We started from a 63-residue minibinder whose two helices lay against helices of the flagellar protein FliJ from Acidovorax. Every structure and outcome here was computed, and none was checked by experiment.

The target: MTATEQSIASLARLAELRQREVERQQAEVAGKQRVRERYQRNLDRLDTLTRNVGASGAGLAVAALNSGNYKHSVMQLAHTHRNDLALHDADLAVARQALASASRQHESVNQLLERQRRDLQRVRDVEEQKRQDEMATLMWQRRPA

The starting design: MARRRRDRRELDRRFKRQLRKLAALIRQFAGSGGGDTNPIVEALAEIYSDLKETLRYVRRRLR

Predicted complex (target, then binder):
């Protein structure tokens, strides 16, 4: 195996390792996106519970909904959820940046790998053309004079 | 000592406090309903369930 072929093999292995890192970071981002969706759903539910005046009837549930203690508790839960979501969005932004960095590193290795493969093929094409030219010359020299 | 261990304990406490508040609200309304499922209890139970799932994720993902 030539030094160029060894370099291609090493770059291909590095590209595989970088691809595994990209996949790891994609899973991290996907997991954090699912958590964000849960927070948002809960905020929507909590907001509905604080604004459920138009759906209220004259029952015990309505009286409990209108109590200051109930509304205070639901509003505290919504406030905590909003704060936790904000902290989570910062973590999600960091995870997205890590994915972008891993993707750039993988693409850089792929570009180097593609360049070296094209260069090797160019060398092989030149060597093959030389062999064909040598054969044509030998056949021409053997022609009846 | 380790920042990751302190952060996990603080996150645990925050989530548990919220779960306790939700459980208390669920208990408050569970005894007041008629024969049908109370929409308030259903909404609170859904919030509780999603928050528990988020806590499970956070515990698993802390390094």
């Amino acid at each position: 195996m030539t030094a160029t072929e060894q370099s291609i093999a090493s770059l291909a292995r590095l590209a595989e390792l970088r691809q595994r890192e990209v996949e790891r970071q994609q899973a991290e981002v996907a997991g954090k996106q699912r958590v964000r969706e849960r927070y948002q759903r809960n905020l929507d539910r909590l907001d509905t519970l604080t604004r459920n005046v138009g759906a209220s009837g004259a029952g015990l549930a309505v009286a409990a909904l209108n109590s200051g203690n109930y509304k205070h508790s639901v509003m505290q839960l919504a406030h905590t959820h909003r704060n936790d979501l904000a902290l989570h969005d910062a973590d999600l932004a960091v995870a997205r940046q890590a994915l972008a960095s891993a993707s750039r590193q993988h693409e850089s290795v792929n570009q180097l790998l593609e360049r070296q493969r094209r260069d090797l093929q160019r060398v092989r094409d030149v060597e093959e053309q030389k062999r064909q030219d040598e054969m044509a010359t030998l056949m021409w020299q053997r022609r009846p004079a | 000592m380790a920042r990751r261990r302190r952060d996990r304990r603080e996150l645990d406490r925050r989530f548990k406090r919220q779960l306790r508040k939700l459980a208390a609200l669920i208990r408050q309304f569970a005894g007041s309903g008629g024969g049908d499922t109370n929409p308030i209890v259903e909404a609170l139970a859904e919030i509780y369930s999603d928050l528990k799932e988020t806590l499970r994720y956070v515990r698993r993902r802390l390094r």

Along the binder's first helix, R14, Q18, L25 and F29 followed the target from D84 to A64. On the second, I40, A43 and L44 gathered around target L49, while E46, D50 and E53 faced a patch of target arginines, R38, R41 and R45. Each round mutated the best design so far, the baseline.

## Round 1: I47V and D50E

With I47V and D50E in its second helix, the binder was predicted to bind far worse. The smaller valine lost contact with target N42. Glutamate kept the charge of D50 but lost its salt bridges to target R41 and R45, and the whole binder shifted. The longer acid may have fitted poorly, though the mutations came together.

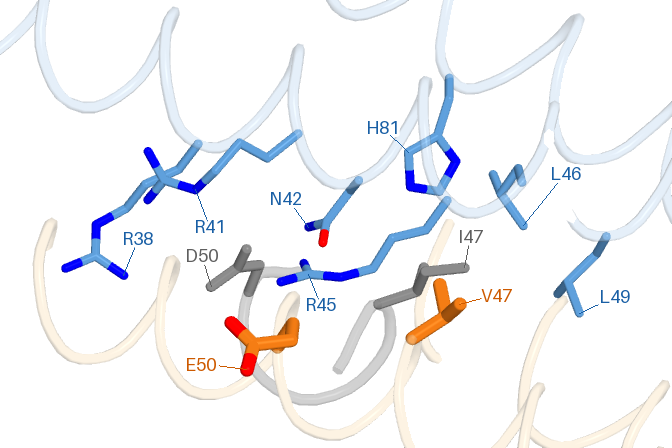
I47V and D50E near target R41, N42 and R45, with old side chains gray, new ones orange and target residues blue. The close-ups each come from a single predicted structure, whose polar contacts are dashed; the text goes by what most predictions agree on, which may be fewer bonds.

## Round 2: R14Y and L51I

R14Y with L51I also ranked far lower. In the first helix, tyrosine replaced a salt bridge to target D84 with a hydrogen bond and packing, and nearby Q18 lost its hold on target T80 and H81. Isoleucine still met target H81, as leucine had. Losing the charge pair was one plausible cause.

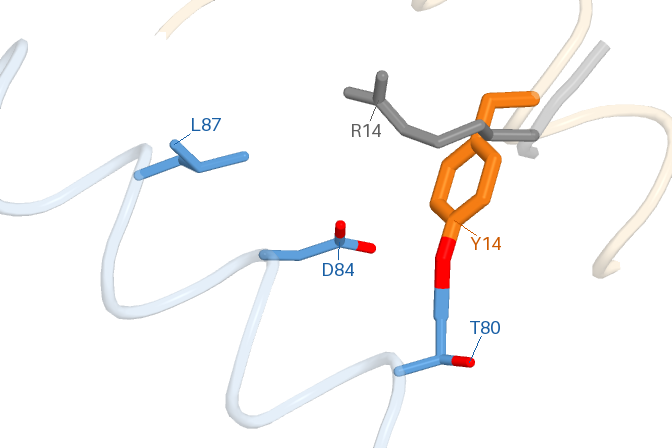
R14Y beside target T80, D84 and L87.

## Round 3: L51A and E53D

Next came L51A and E53D, which fell far behind in the prediction. Both shortened second-helix side chains that had rested on the target, L51 on H81 and E53 on R38. The variant could not be placed reliably, leaving no new contacts to interpret.

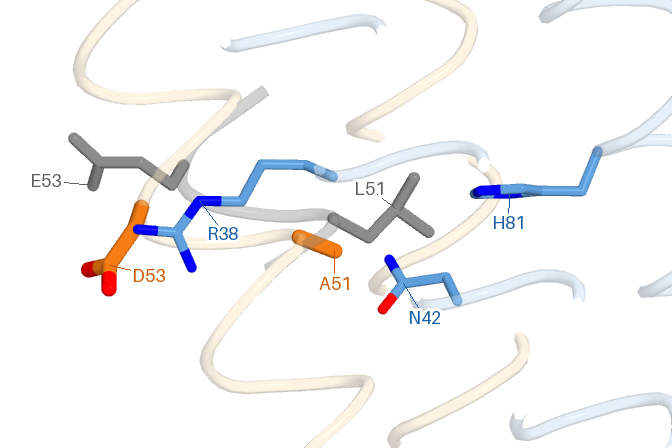
L51A and E53D with target R38, N42 and H81.

## Round 4: D7R and E53A

D7R and E53A together raised predicted affinity and became the baseline. In the first helix, D7 had lacked a steady partner, whereas arginine grazed target D91. Alanine kept the packing against target R38. Removing an acid near D91 may have helped, but neither mutation was tested alone.

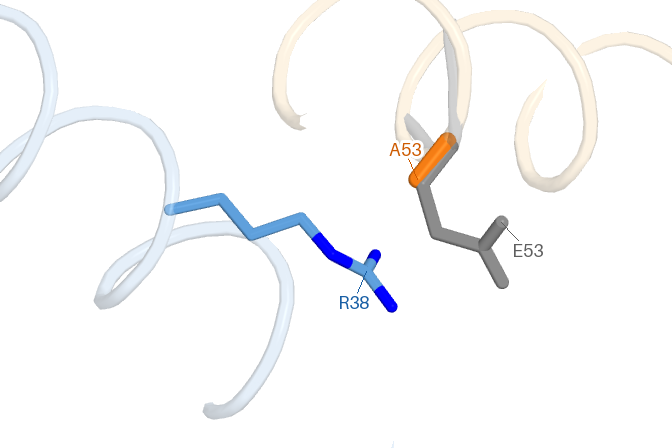
E53A beside target R38.

## Round 5: T54N

T54N was predicted to bind better and was carried forward. Threonine had leaned on target Y39 from the second helix. Asparagine instead settled against target V35 and R38, hydrogen bonding to the backbone of V35 and to R38. Its amide, both a donor and an acceptor, probably suited these partners.

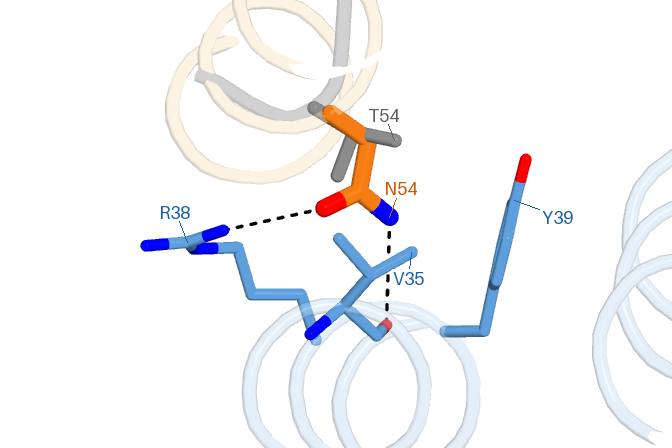
T54N among target V35, R38 and Y39.

## Round 6: I47V

On its own, I47V ranked about level with the baseline and was not kept. Valine preserved isoleucine's contacts with target N42, R45 and L46. That pointed toward D50E, or the combination, as the trouble in round 1, although the baseline had since changed.

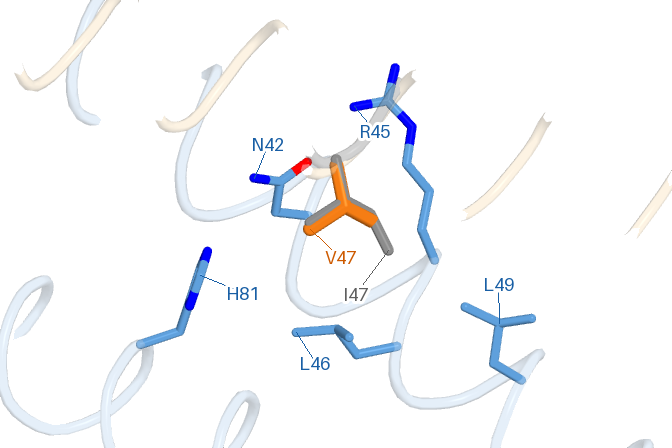
I47V facing target N42, R45 and L46.

## Round 7: F29Y and Y57L

The pair F29Y and Y57L was computed to be unfavorable. In the first helix, the new tyrosine gained a hydrogen bond to target S67 but gave up packing against A64 and L65. In the second, leucine retained target V35 while losing G31 and K32. Either loss could have outweighed the new bond.

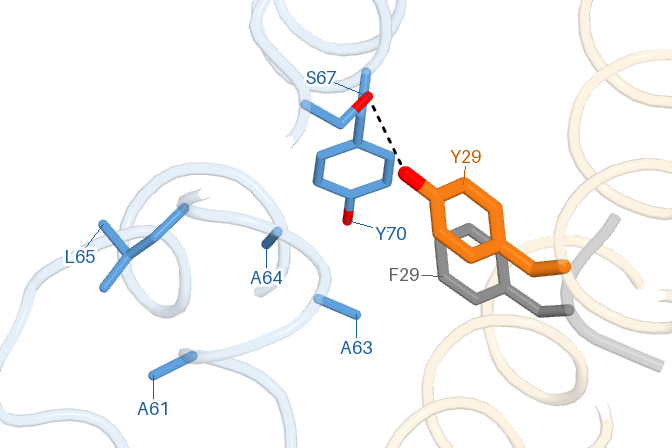
F29Y near target A64, L65, S67 and Y70.

## Round 8: G34T

G34T left predicted affinity essentially unchanged, so the baseline stood. This position lay in the loop between the binder's helices, where neither glycine nor threonine made lasting contact with the target.

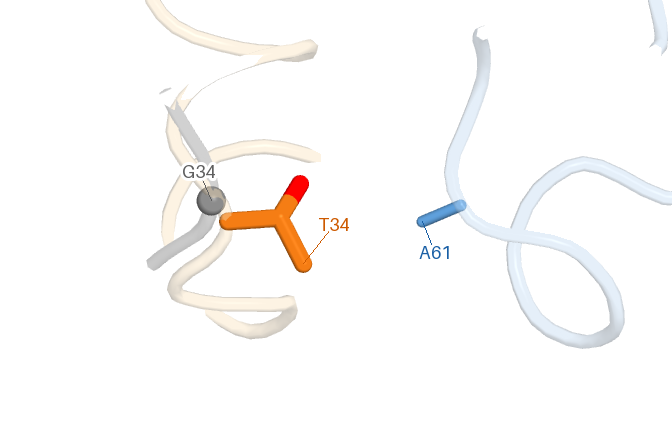
G34T with target A61.

## Round 9: F15L

The prediction was similarly indifferent to F15L. Phenylalanine had only brushed target Y39 from the first helix, and leucine brushed Y39 and D84. The aromatic ring apparently contributed little.

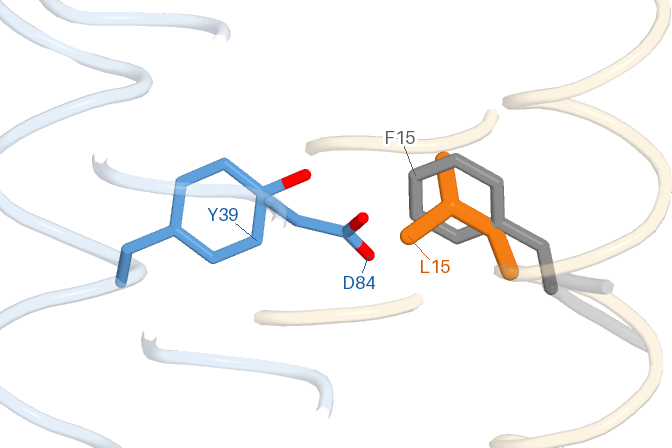
F15L near target Y39 and D84.

## Round 10: I40M

I40M came out about even in the prediction. Early in the second helix, methionine stayed against target L49 and exchanged L65 for Y70. One hydrophobic contact seemed to substitute for another.

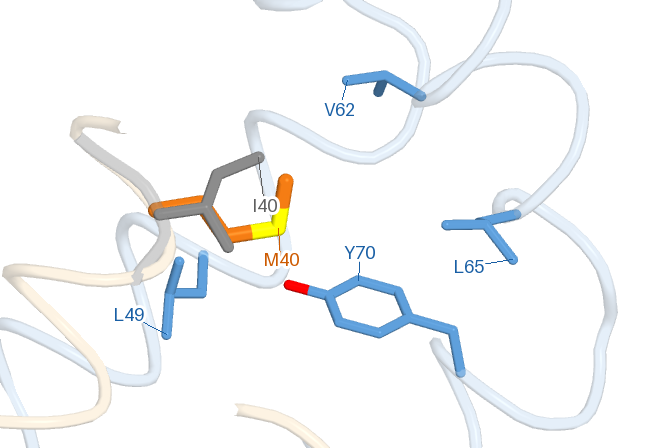
I40M among target L49, L65 and Y70.

## Round 11: E46K

The charge reversal E46K was computed to be roughly neutral. Lysine lost the salt bridge and backbone hydrogen bond to target R45 but still lay against it. Perhaps that charge pair was worth little, as often happens where water competes for the charges.

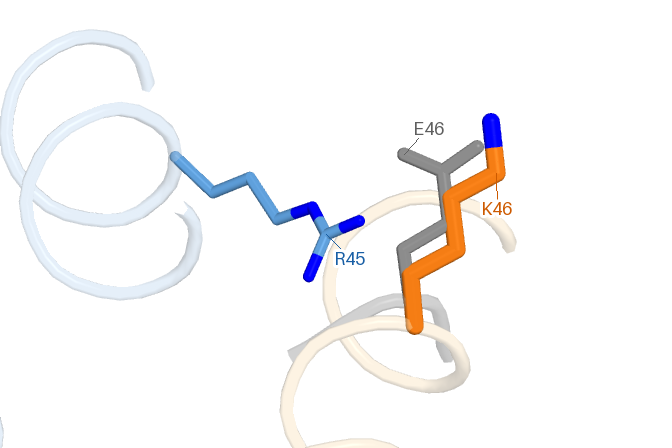
E46K beside target R45.

## Round 12: R61N

With R61N, the design was predicted to bind about as well as before. Near the binder's end, arginine had formed a salt bridge with target E28, and asparagine found no steady partner. This outlying bridge appeared dispensable.

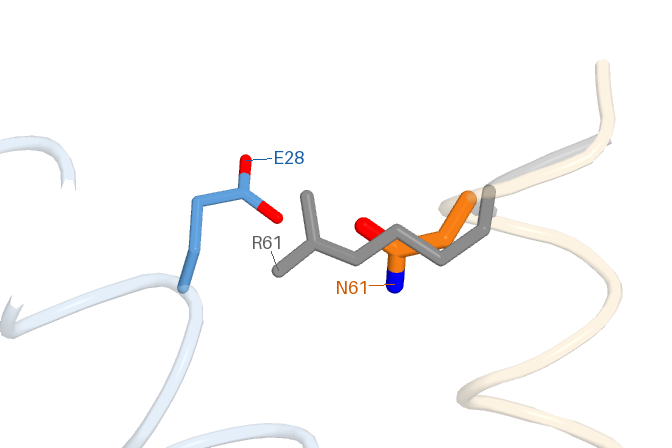
R61N with target E28.

## Round 13: L25Q and I47Q

Combining L25Q and I47Q sent predicted affinity far lower. L25 had rested against target Y70 and S73, and I47 against N42, R45 and L46. No dependable binding arrangement emerged. Putting polar amides at hydrophobic contact points on both helices probably disrupted packing, though their separate effects were unknown.

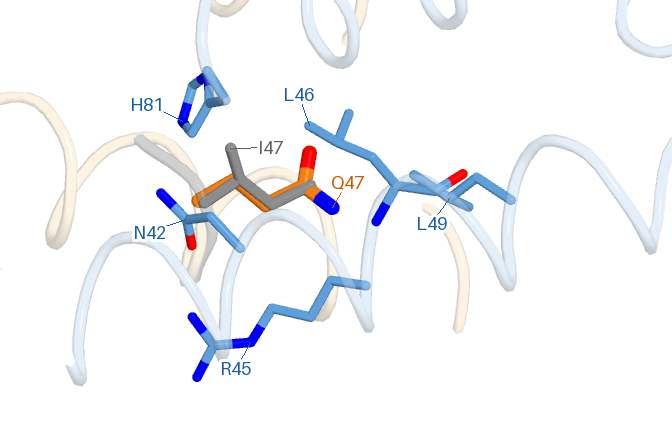
I47Q, overlaid on the earlier design's pose, near target N42, R45 and L46.

## Round 14: A43S

A43S ranked alongside the baseline. Alanine had sat against target L49, while the more polar serine only skimmed R45 and L49, and binder Y57 lost its packing against target K32. The interface seemed to tolerate this loosening.

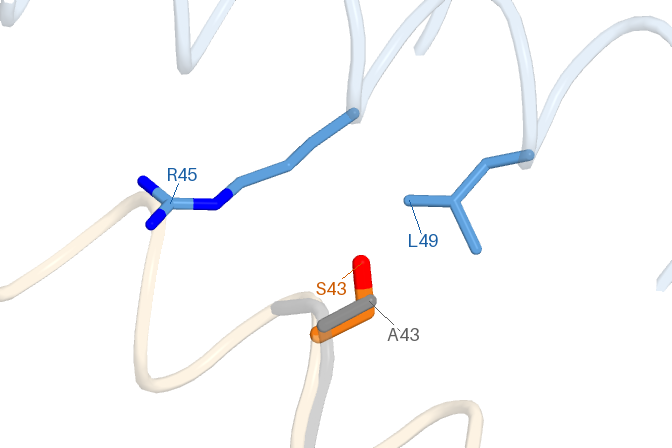
A43S beside target R45 and L49.

## Round 15: Q28K

Predicted affinity held steady with Q28K. On the first helix, glutamine had scarcely reached target A64, and lysine made no consistent contact, so there was probably little to lose.

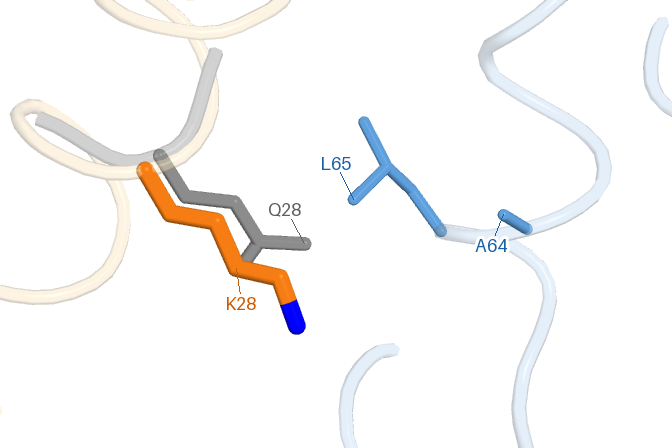
Q28K near target A64 and L65.

## Round 16: I47Y and R61Y

A variant carrying I47Y and R61Y was predicted to bind far worse. Its position on the target was too uncertain to read contacts. Since R61 had already given up its bridge to target E28 at no evident cost, the likelier cause was a bulky ring at binder position 47 crowding target N42, R45 and L46. That remained an inference.

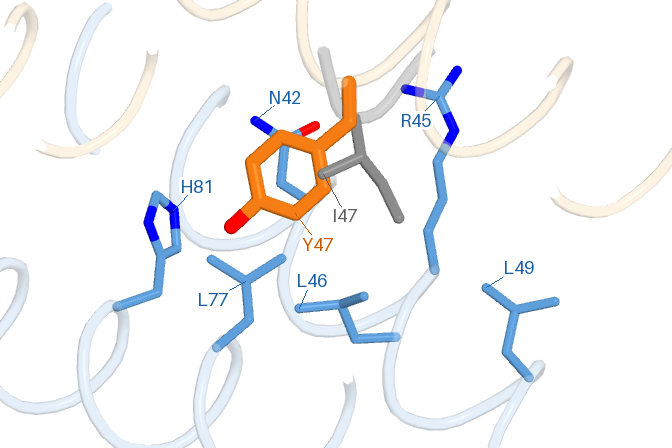
I47Y with target N42, R45, L46 and H81.

## Round 17: A43L

A43L made no appreciable difference to the ranking. Leucine kept alanine's contact with target L49 and also reached R45 and T48. With serine tolerated too, this site appeared to have spare room that offered no reward for filling it.

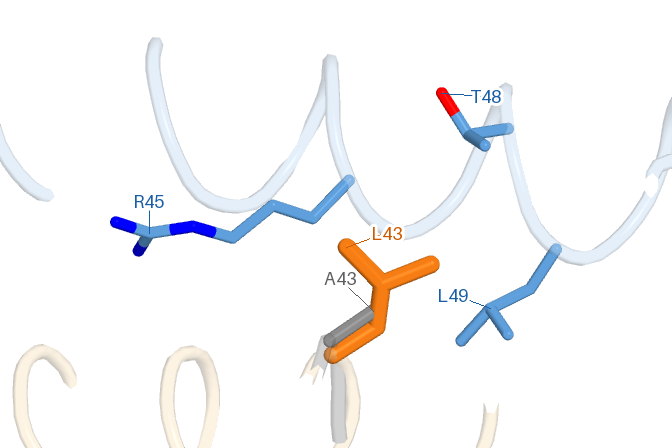
A43L against target R45, T48 and L49.

## The best design and its interface

The best design came from round 5 and carried D7R, E53A and T54N. It ranked higher than the start, with a confidently predicted interface.

Its sequence: MARRRRRRRELDRRFKRQLRKLAALIRQFAGSGGGDTNPIVEALAEIYSDLKANLRYVRRRLR

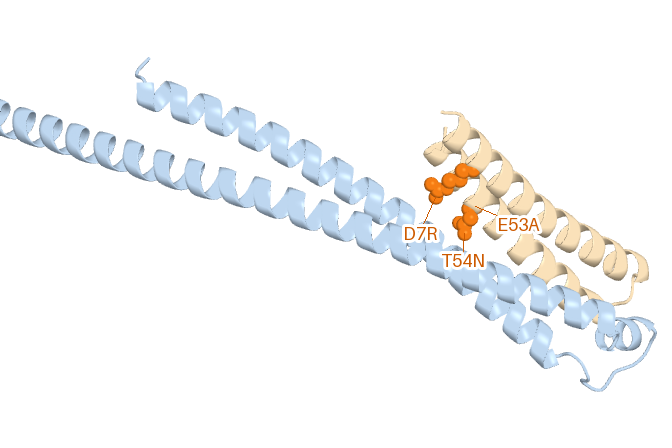
The final complex, with the target pale blue, the binder pale orange and the side chains changed by D7R, E53A and T54N as orange spheres.

So what did this target want? The predictions favored hydrophobic side chains on both binder helices: L25 and F29 around target Y70, positions 40 and 44 at target L49, L51 at target H81, and a compact isoleucine or valine at 47. Around these, the favored design placed R14 by target D84, the short acid D50 by target R41 and R45, and the ring of Y57 along target G31 to V35. Much of that rested on contacts or paired mutations. The one isolated gain was asparagine at 54, hydrogen bonding to target V35 and R38.

Binder positions 15, 28, 34, 40, 43, 46 and 61 each tolerated the single mutations tried, even where a salt bridge disappeared. What the predictions disfavored were pairs of mutations that made 25 and 47 polar, put a large ring at 47, trimmed 51 and 53, reduced the packing at 29 and 57, or broke the salt bridges at 14 or 50.